Fitting an antibody to a mixed surface on an endonuclease

The site on this endonuclease posed a problem of mixed chemistry. Leucines and prolines, which suit nonpolar partners, lay among charged side chains and loop backbone, which are costly to bury without polar ones. The binder was an antibody Fv. The structures were computed, and each effect on binding described here came from a calculated assessment of the interface rather than from an experiment.

Target sequence: MIHPKLEIVPTDSCIEWTGAHHKNGYGVISLNRKVAHELGVSRVQFVHRASYMQHKGPIPSGLVVRHTCDNKRCYNPEHLLLGTQKDNADDAVERGLSKRN

Starting design: VH: QVQLVESGGGVVQPGRSLRLSCAASGFTFRRYSMHWVRQAPGKGLEWVAVIYDRSGITYYADSVKGRFTISRDNSKNTLYLQMNSLRAEDTAVYYCARQGIGISGGPLGMNIWGQGTMVTVSS VL: DIQMTQSPSTLSASVGDRVTITCRASQSVYIWFAWYQQKPGKAPKLLIYKASNLQSGVPLRFSGSGSGTEFTLTISSLQPDDFATYYCQQYQNGYTFGQGTKVEIK

Residues are numbered sequentially along each chain, not by an antibody scheme. Each step was built on and compared with the reference, meaning the best design up to that point.

Step 1. Heavy-chain Y52F+I57F+G106M changed two CDR-H2 residues and one in CDR-H3. Tyr52 had rested on target Leu82, Ile57 on target Leu63, Leu82 and Gly83, and Gly106 had grazed target Gln54 and His55. The variant scored far below the reference and could not be placed reliably on the target. Added bulk at 57 or 106 may have crowded the interface, but the three mutations could not be separated.

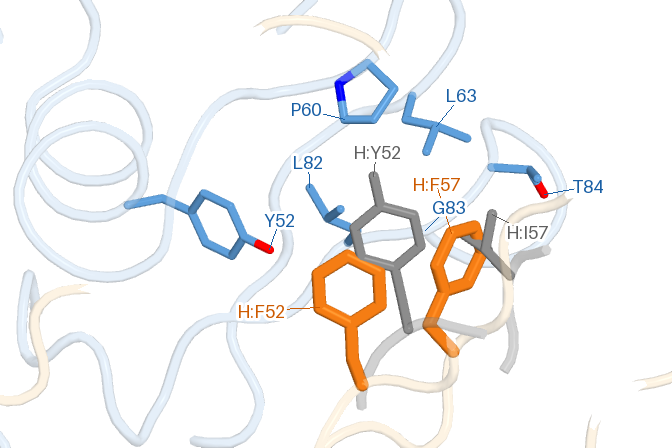
Heavy-chain I57F and Y52F near target Pro60, Leu63 and Leu82, with old side chains gray, new ones orange and target residues blue. These views use one predicted model apiece and draw its polar contacts as dashes; the text follows the consensus of the predictions, so the two can differ.

Step 2. Heavy-chain R54I+Y59I was combined with light-chain W32L. Arg54 had lain against target Leu81, Tyr59 against target Pro60 and Leu63, and Trp32 across target Ile2, Leu39 and Pro58. The predicted effect was strongly negative, and no dependable pose emerged. Leucine may have been too small to replace the broad indole ring, although either heavy-chain mutation could also have contributed.

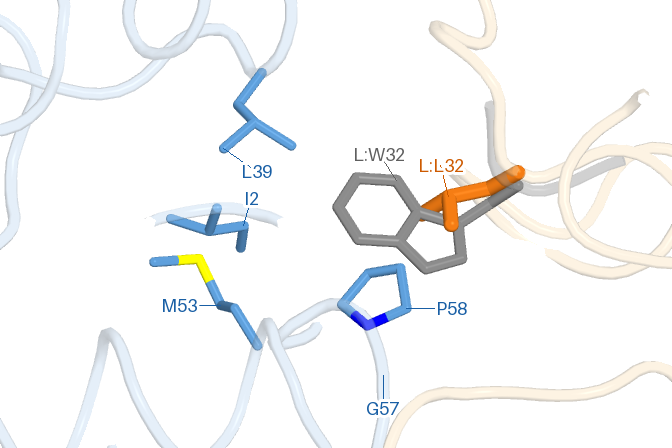
Light-chain W32L with target Ile2, Leu39 and Pro58.

Step 3. Heavy-chain Y59A removed the ring that covered target Pro60 and Leu63. This design scored about level with the reference, which stayed in place. Ala59 made no lasting contact, but heavy-chain Tyr52 now reached target Pro60. That compensation may explain why the ring was dispensable.

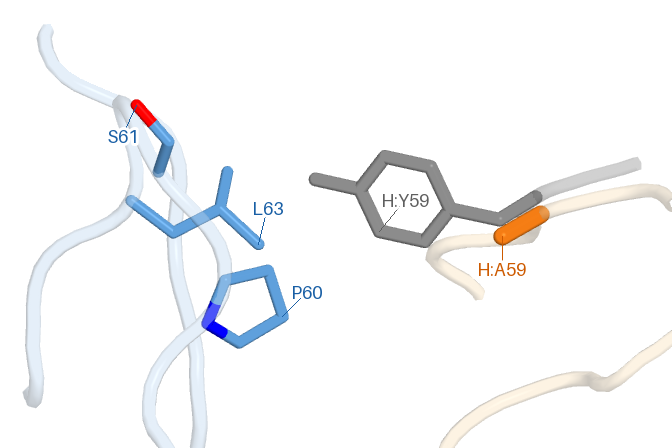
Heavy-chain Y59A with target Pro60, Ser61 and Leu63.

Step 4. Heavy-chain Y52L+I103T came with light-chain W32F. Tyr52 had touched target Leu82, and Trp32 target Ile2, Leu39 and Pro58. Ile103, in CDR-H3, had packed against target Ile8 and Pro10, with a backbone hydrogen bond to His55. The variant underperformed by a wide margin in silico, and its placement was uncertain. All three side chains had shrunk, so a combined loss of nonpolar packing was a plausible cause.

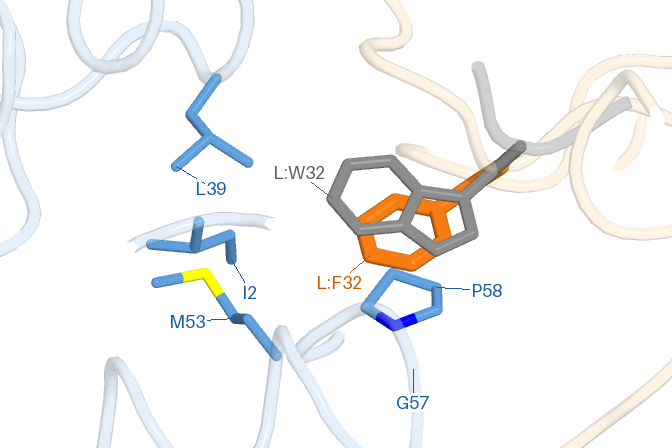
Light-chain W32F beside target Ile2, Leu39 and Pro58.

Step 5. Heavy-chain G106L and light-chain Y91H altered two marginal contacts: Gly106 had brushed target Gln54 and His55, and Tyr91, in CDR-L3, target Pro58. The predicted effect was large and negative, with no trustworthy complex to inspect. Glycine may have allowed a close approach or a loop shape that leucine could not, but the histidine was not tested separately.

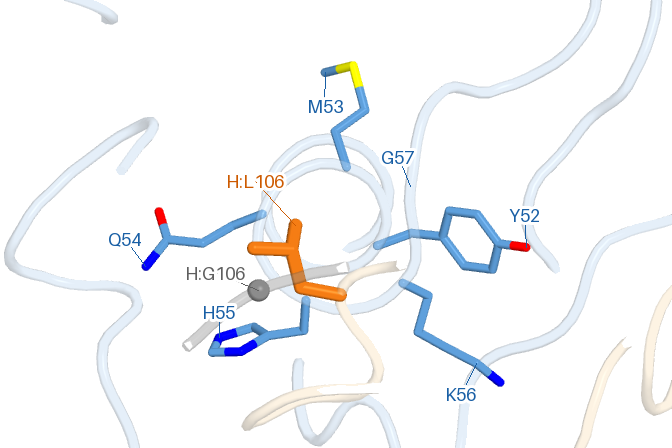
Heavy-chain G106L, laid onto the earlier design's pose, near target Gln54, His55 and Lys56.

Step 6. Heavy-chain D53Y+I57S replaced Asp53, which formed a salt bridge with target Lys56, and Ile57, which sat on target Leu63, Leu82 and Gly83. The pair scored far below the reference and yielded no credible pose. Tyrosine lacks the charge to pair with lysine, and serine offers leucines little surface, so either loss could have mattered.

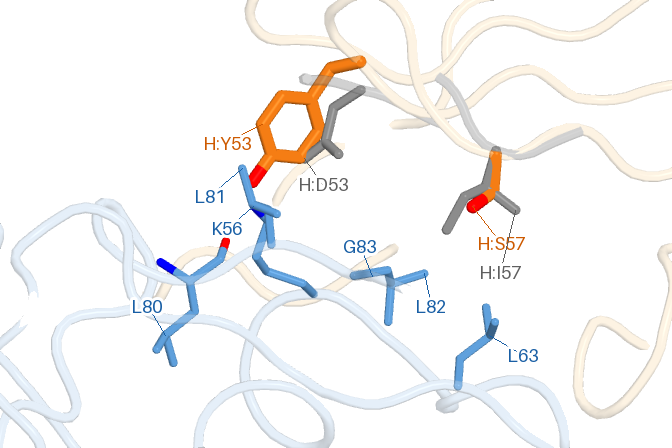
Heavy-chain I57S and D53Y, laid onto the earlier design's pose, with target Lys56, Leu63 and Leu82.

Step 7. Heavy-chain S104F enlarged a CDR-H3 residue that had only skimmed target Ile8. It outperformed the reference in silico and replaced it. Phe104 packed against target Ile8, Pro10, His55, Pro77 and Glu78, and its backbone hydrogen-bonded to Lys56. The pose shifted, adding a hydrogen bond from light-chain Ser28 to the backbone of target Glu38 but breaking the salt bridges of heavy-chain Arg31 with target Glu78 and heavy-chain Asp53 with target Lys56. Covering an underused, largely nonpolar patch apparently outweighed those losses.

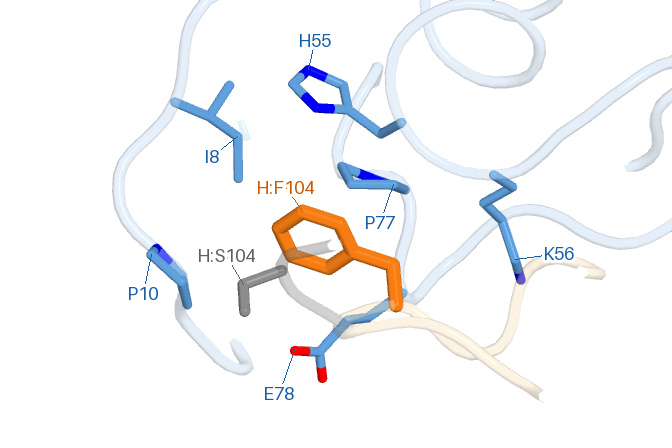
Heavy-chain S104F, with the old binder laid onto the new pose, among target Ile8, Pro10, His55 and Pro77.

Step 8. Light-chain Y30L changed a CDR-L1 residue that lay on target Ile2, Glu38 and Leu39. The predicted effect was sharply negative. Leu30 kept Glu38 and Leu39 but not Ile2, and in a shifted pose light-chain Ser28 and Ser67 lost their hydrogen bonds to target Glu38. The cost may have come from this repositioning more than from leucine itself.

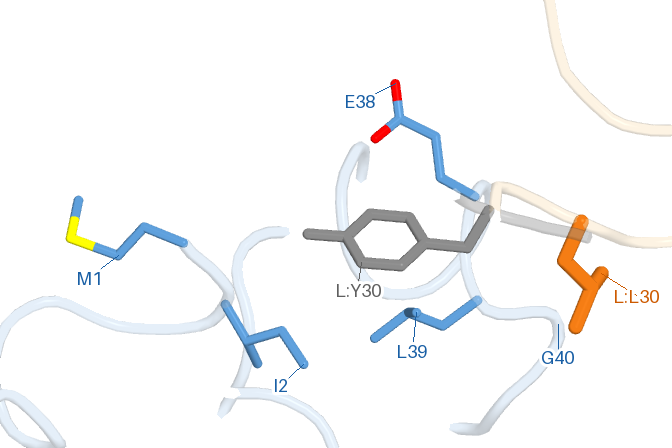
Light-chain Y30L with target Ile2, Glu38 and Leu39.

Step 9. Light-chain Y30L+N93E paired the same replacement of Tyr30 with a mutation of Asn93, which had hydrogen-bonded to the side chain and backbone of target Ser61. This variant scored above the reference, and both mutations were carried forward. Glu93 kept both bonds, and Leu30 touched target Glu38, Leu39 and Gly40. The pose moved again: heavy-chain Arg31 formed salt bridges with target Asp12 and Glu78, while heavy-chain Phe104 left target His55 and Pro77. Only N93E distinguished this design from step 8, so it made the difference when Leu30 was present. Its unchanged contacts did not explain why, and it may have acted through the pose.

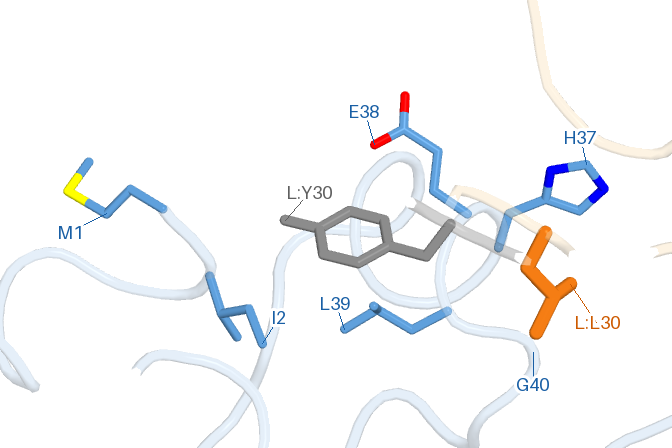
Light-chain Y30L beside target Glu38, Leu39 and Gly40.

Step 10. Heavy-chain I101K+N111D put opposite charges into CDR-H3. Ile101 had made glancing contact with target His55 and Lys56, and Asn111 had no stable contact. The design underperformed heavily in silico, and its binding mode was unresolved. The charges may have disturbed the loop, but there were no contacts to confirm this.

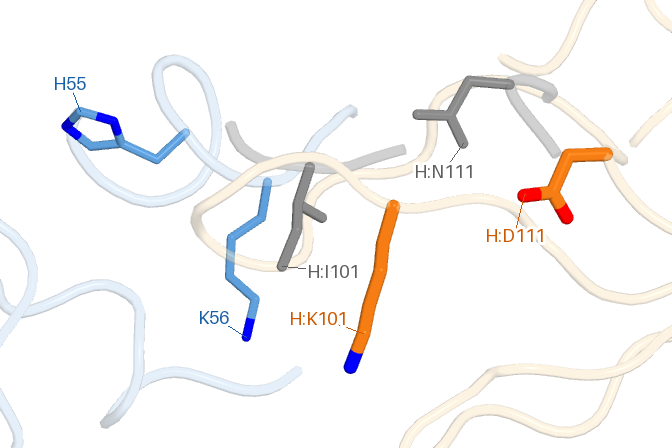
Heavy-chain I101K and N111D with target His55 and Lys56.

Step 11. Heavy-chain R54H accompanied light-chain Y91M. Arg54 had hydrogen-bonded to the backbone of target Glu78 while sitting near the like charge of target Lys56, and Tyr91 had packed against target Pro58. The predicted effect was roughly neutral, so neither mutation was kept. His54 settled on target Leu81, and Met91 only grazed Pro58. Relief of charge repulsion may have offset the lost hydrogen bond and reduced packing.

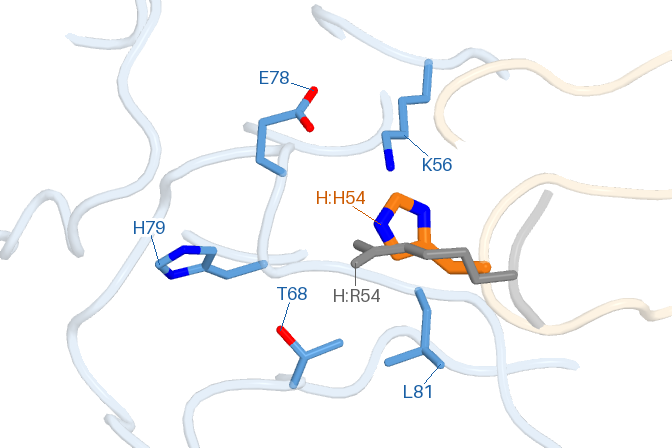
Heavy-chain R54H with target Lys56, Glu78 and Leu81.

Step 12. Heavy-chain G106A was joined by light-chain L30V+K50M. Gly106 had brushed target Gln54, Leu30 had covered target Glu38, Leu39 and Gly40, and Lys50, in CDR-L2, had just reached target Met1. The variant scored far below the reference. Ala106 still brushed Gln54, Val30 lost Gly40, and Met50 held no contact. Heavy-chain Gly102 also lost its backbone hydrogen bond with target His55, and heavy-chain Arg31 its salt bridge with target Asp12. A methyl group at 106 could have nudged CDR-H3, though the light-chain mutations remained possible causes.

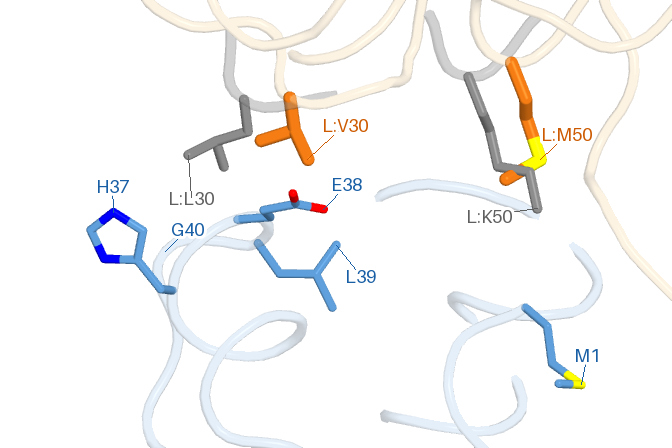
Light-chain L30V and K50M near target Met1, Glu38, Leu39 and Gly40.

Step 13. Heavy-chain I101K was tested alone, replacing the isoleucine at the edge of target His55 and Lys56. The predicted effect was strongly negative. Lys101 found no steady partner, heavy-chain Arg31 lost target Asp12, and light-chain Ile31 lost target Glu38. An unpaired charge near the interface probably carried a cost with nothing to repay it.

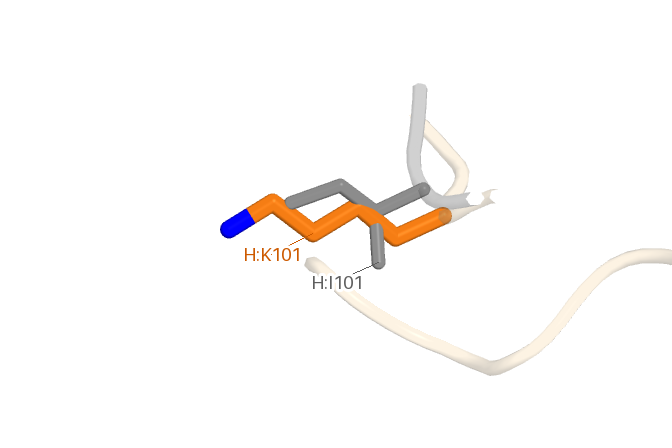
Heavy-chain I101K, with the old binder laid onto the new pose and no target residue close enough to draw.

Step 14. Heavy-chain P107E and light-chain W32I changed residues that met the same stretch of target. Pro107 had rested on target His55, Lys56 and Gly57, and Trp32 on target Leu39, Met53, Gly57 and Pro58. The pair underperformed severely in silico, leaving no reliable pose. Losing proline's rigidity, tryptophan's flat face or both may have undermined the fit.

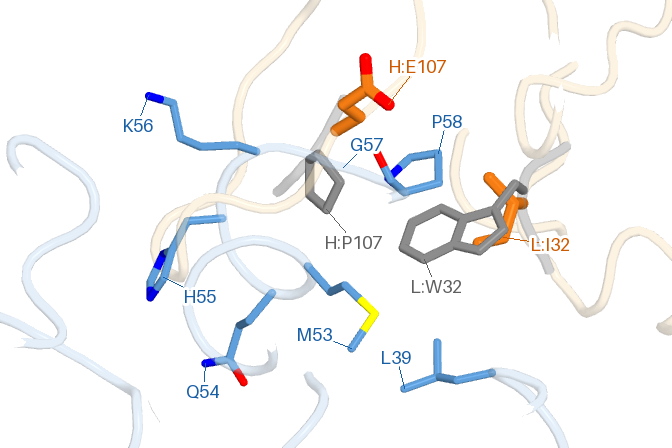
Heavy-chain P107E and light-chain W32I, laid onto the earlier design's pose, with target Leu39 and His55 through Pro58.

Step 15. Heavy-chain Y59L+I101K+G109I replaced Tyr59, which lay on target Pro60 and Leu63, Ile101, which grazed target His55 and Lys56, and Gly109, which had no steady contact. The predicted effect was positive, and the variant became the reference. Leu59 kept Pro60, Lys101 formed a salt bridge with target Glu78, and heavy-chain Leu108 gained target His55, Lys56 and Gly57. Ile109 made no lasting contact but may have reshaped CDR-H3 so that the lysine, unpaired in step 13, found a partner. Its role could not be separated from that of Y59L.

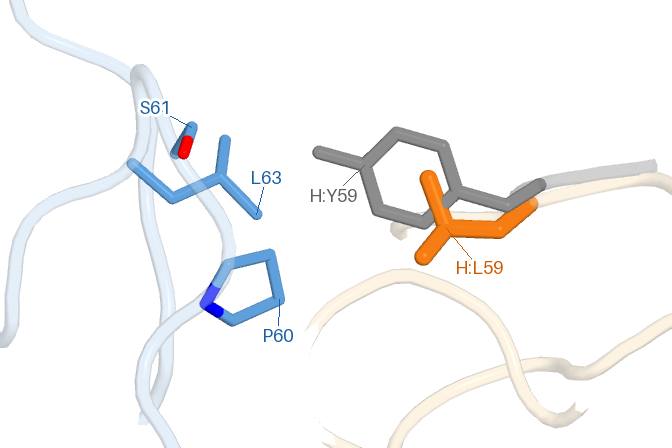
Heavy-chain Y59L with target Pro60, Ser61 and Leu63.

The design from step 15 was the best overall. It carried heavy-chain Y59L+I101K+S104F+G109I and light-chain Y30L+N93E, scored far above the starting design, and had a confidently predicted interface.

Final design: VH: QVQLVESGGGVVQPGRSLRLSCAASGFTFRRYSMHWVRQAPGKGLEWVAVIYDRSGITLYADSVKGRFTISRDNSKNTLYLQMNSLRAEDTAVYYCARQGKGIFGGPLIMNIWGQGTMVTVSS VL: DIQMTQSPSTLSASVGDRVTITCRASQSVLIWFAWYQQKPGKAPKLLIYKASNLQSGVPLRFSGSGSGTEFTLTISSLQPDDFATYYCQQYQEGYTFGQGTKVEIK

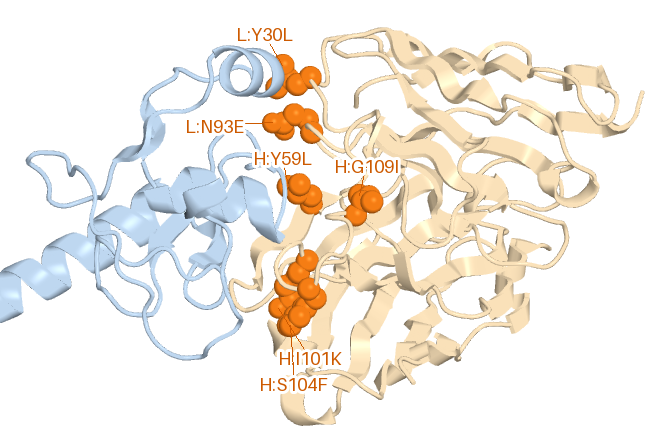
The whole final complex, with the target pale blue, the binder pale orange and side chains that differ from the start as orange spheres.

The predictions favored nonpolar coverage of three patches. Heavy-chain Ile103 and Phe104 covered target Ile8 and Pro10, with the aromatic ring at 104 giving the clearest single gain. Heavy-chain Tyr52 and Ile57 covered the area around target Leu82, and light-chain Leu30, Ile31, Trp32 and Tyr91 spanned target Leu39 and Pro58. Between the patches, heavy-chain Leu108 lay on target His55 through Gly57, while heavy-chain Gln99 and Gly102 hydrogen-bonded to that backbone. Heavy-chain position 59 did not need a ring.

Charges were favored where they had partners: heavy-chain Arg31 with target Asp12 and Glu78, heavy-chain Lys101 with target Glu78, and heavy-chain Asp53 with target Lys56. Light-chain Glu93 supplied hydrogen bonds to target Ser61.

The predictions argued against introducing heavy-chain Lys101 or light-chain Leu30 without their accompanying mutations. They also suggested avoiding smaller residues at light-chain Trp32, larger ones at heavy-chain Gly106 and replacements of heavy-chain Tyr52 or Ile57, although those mutations were only ever tested in combination.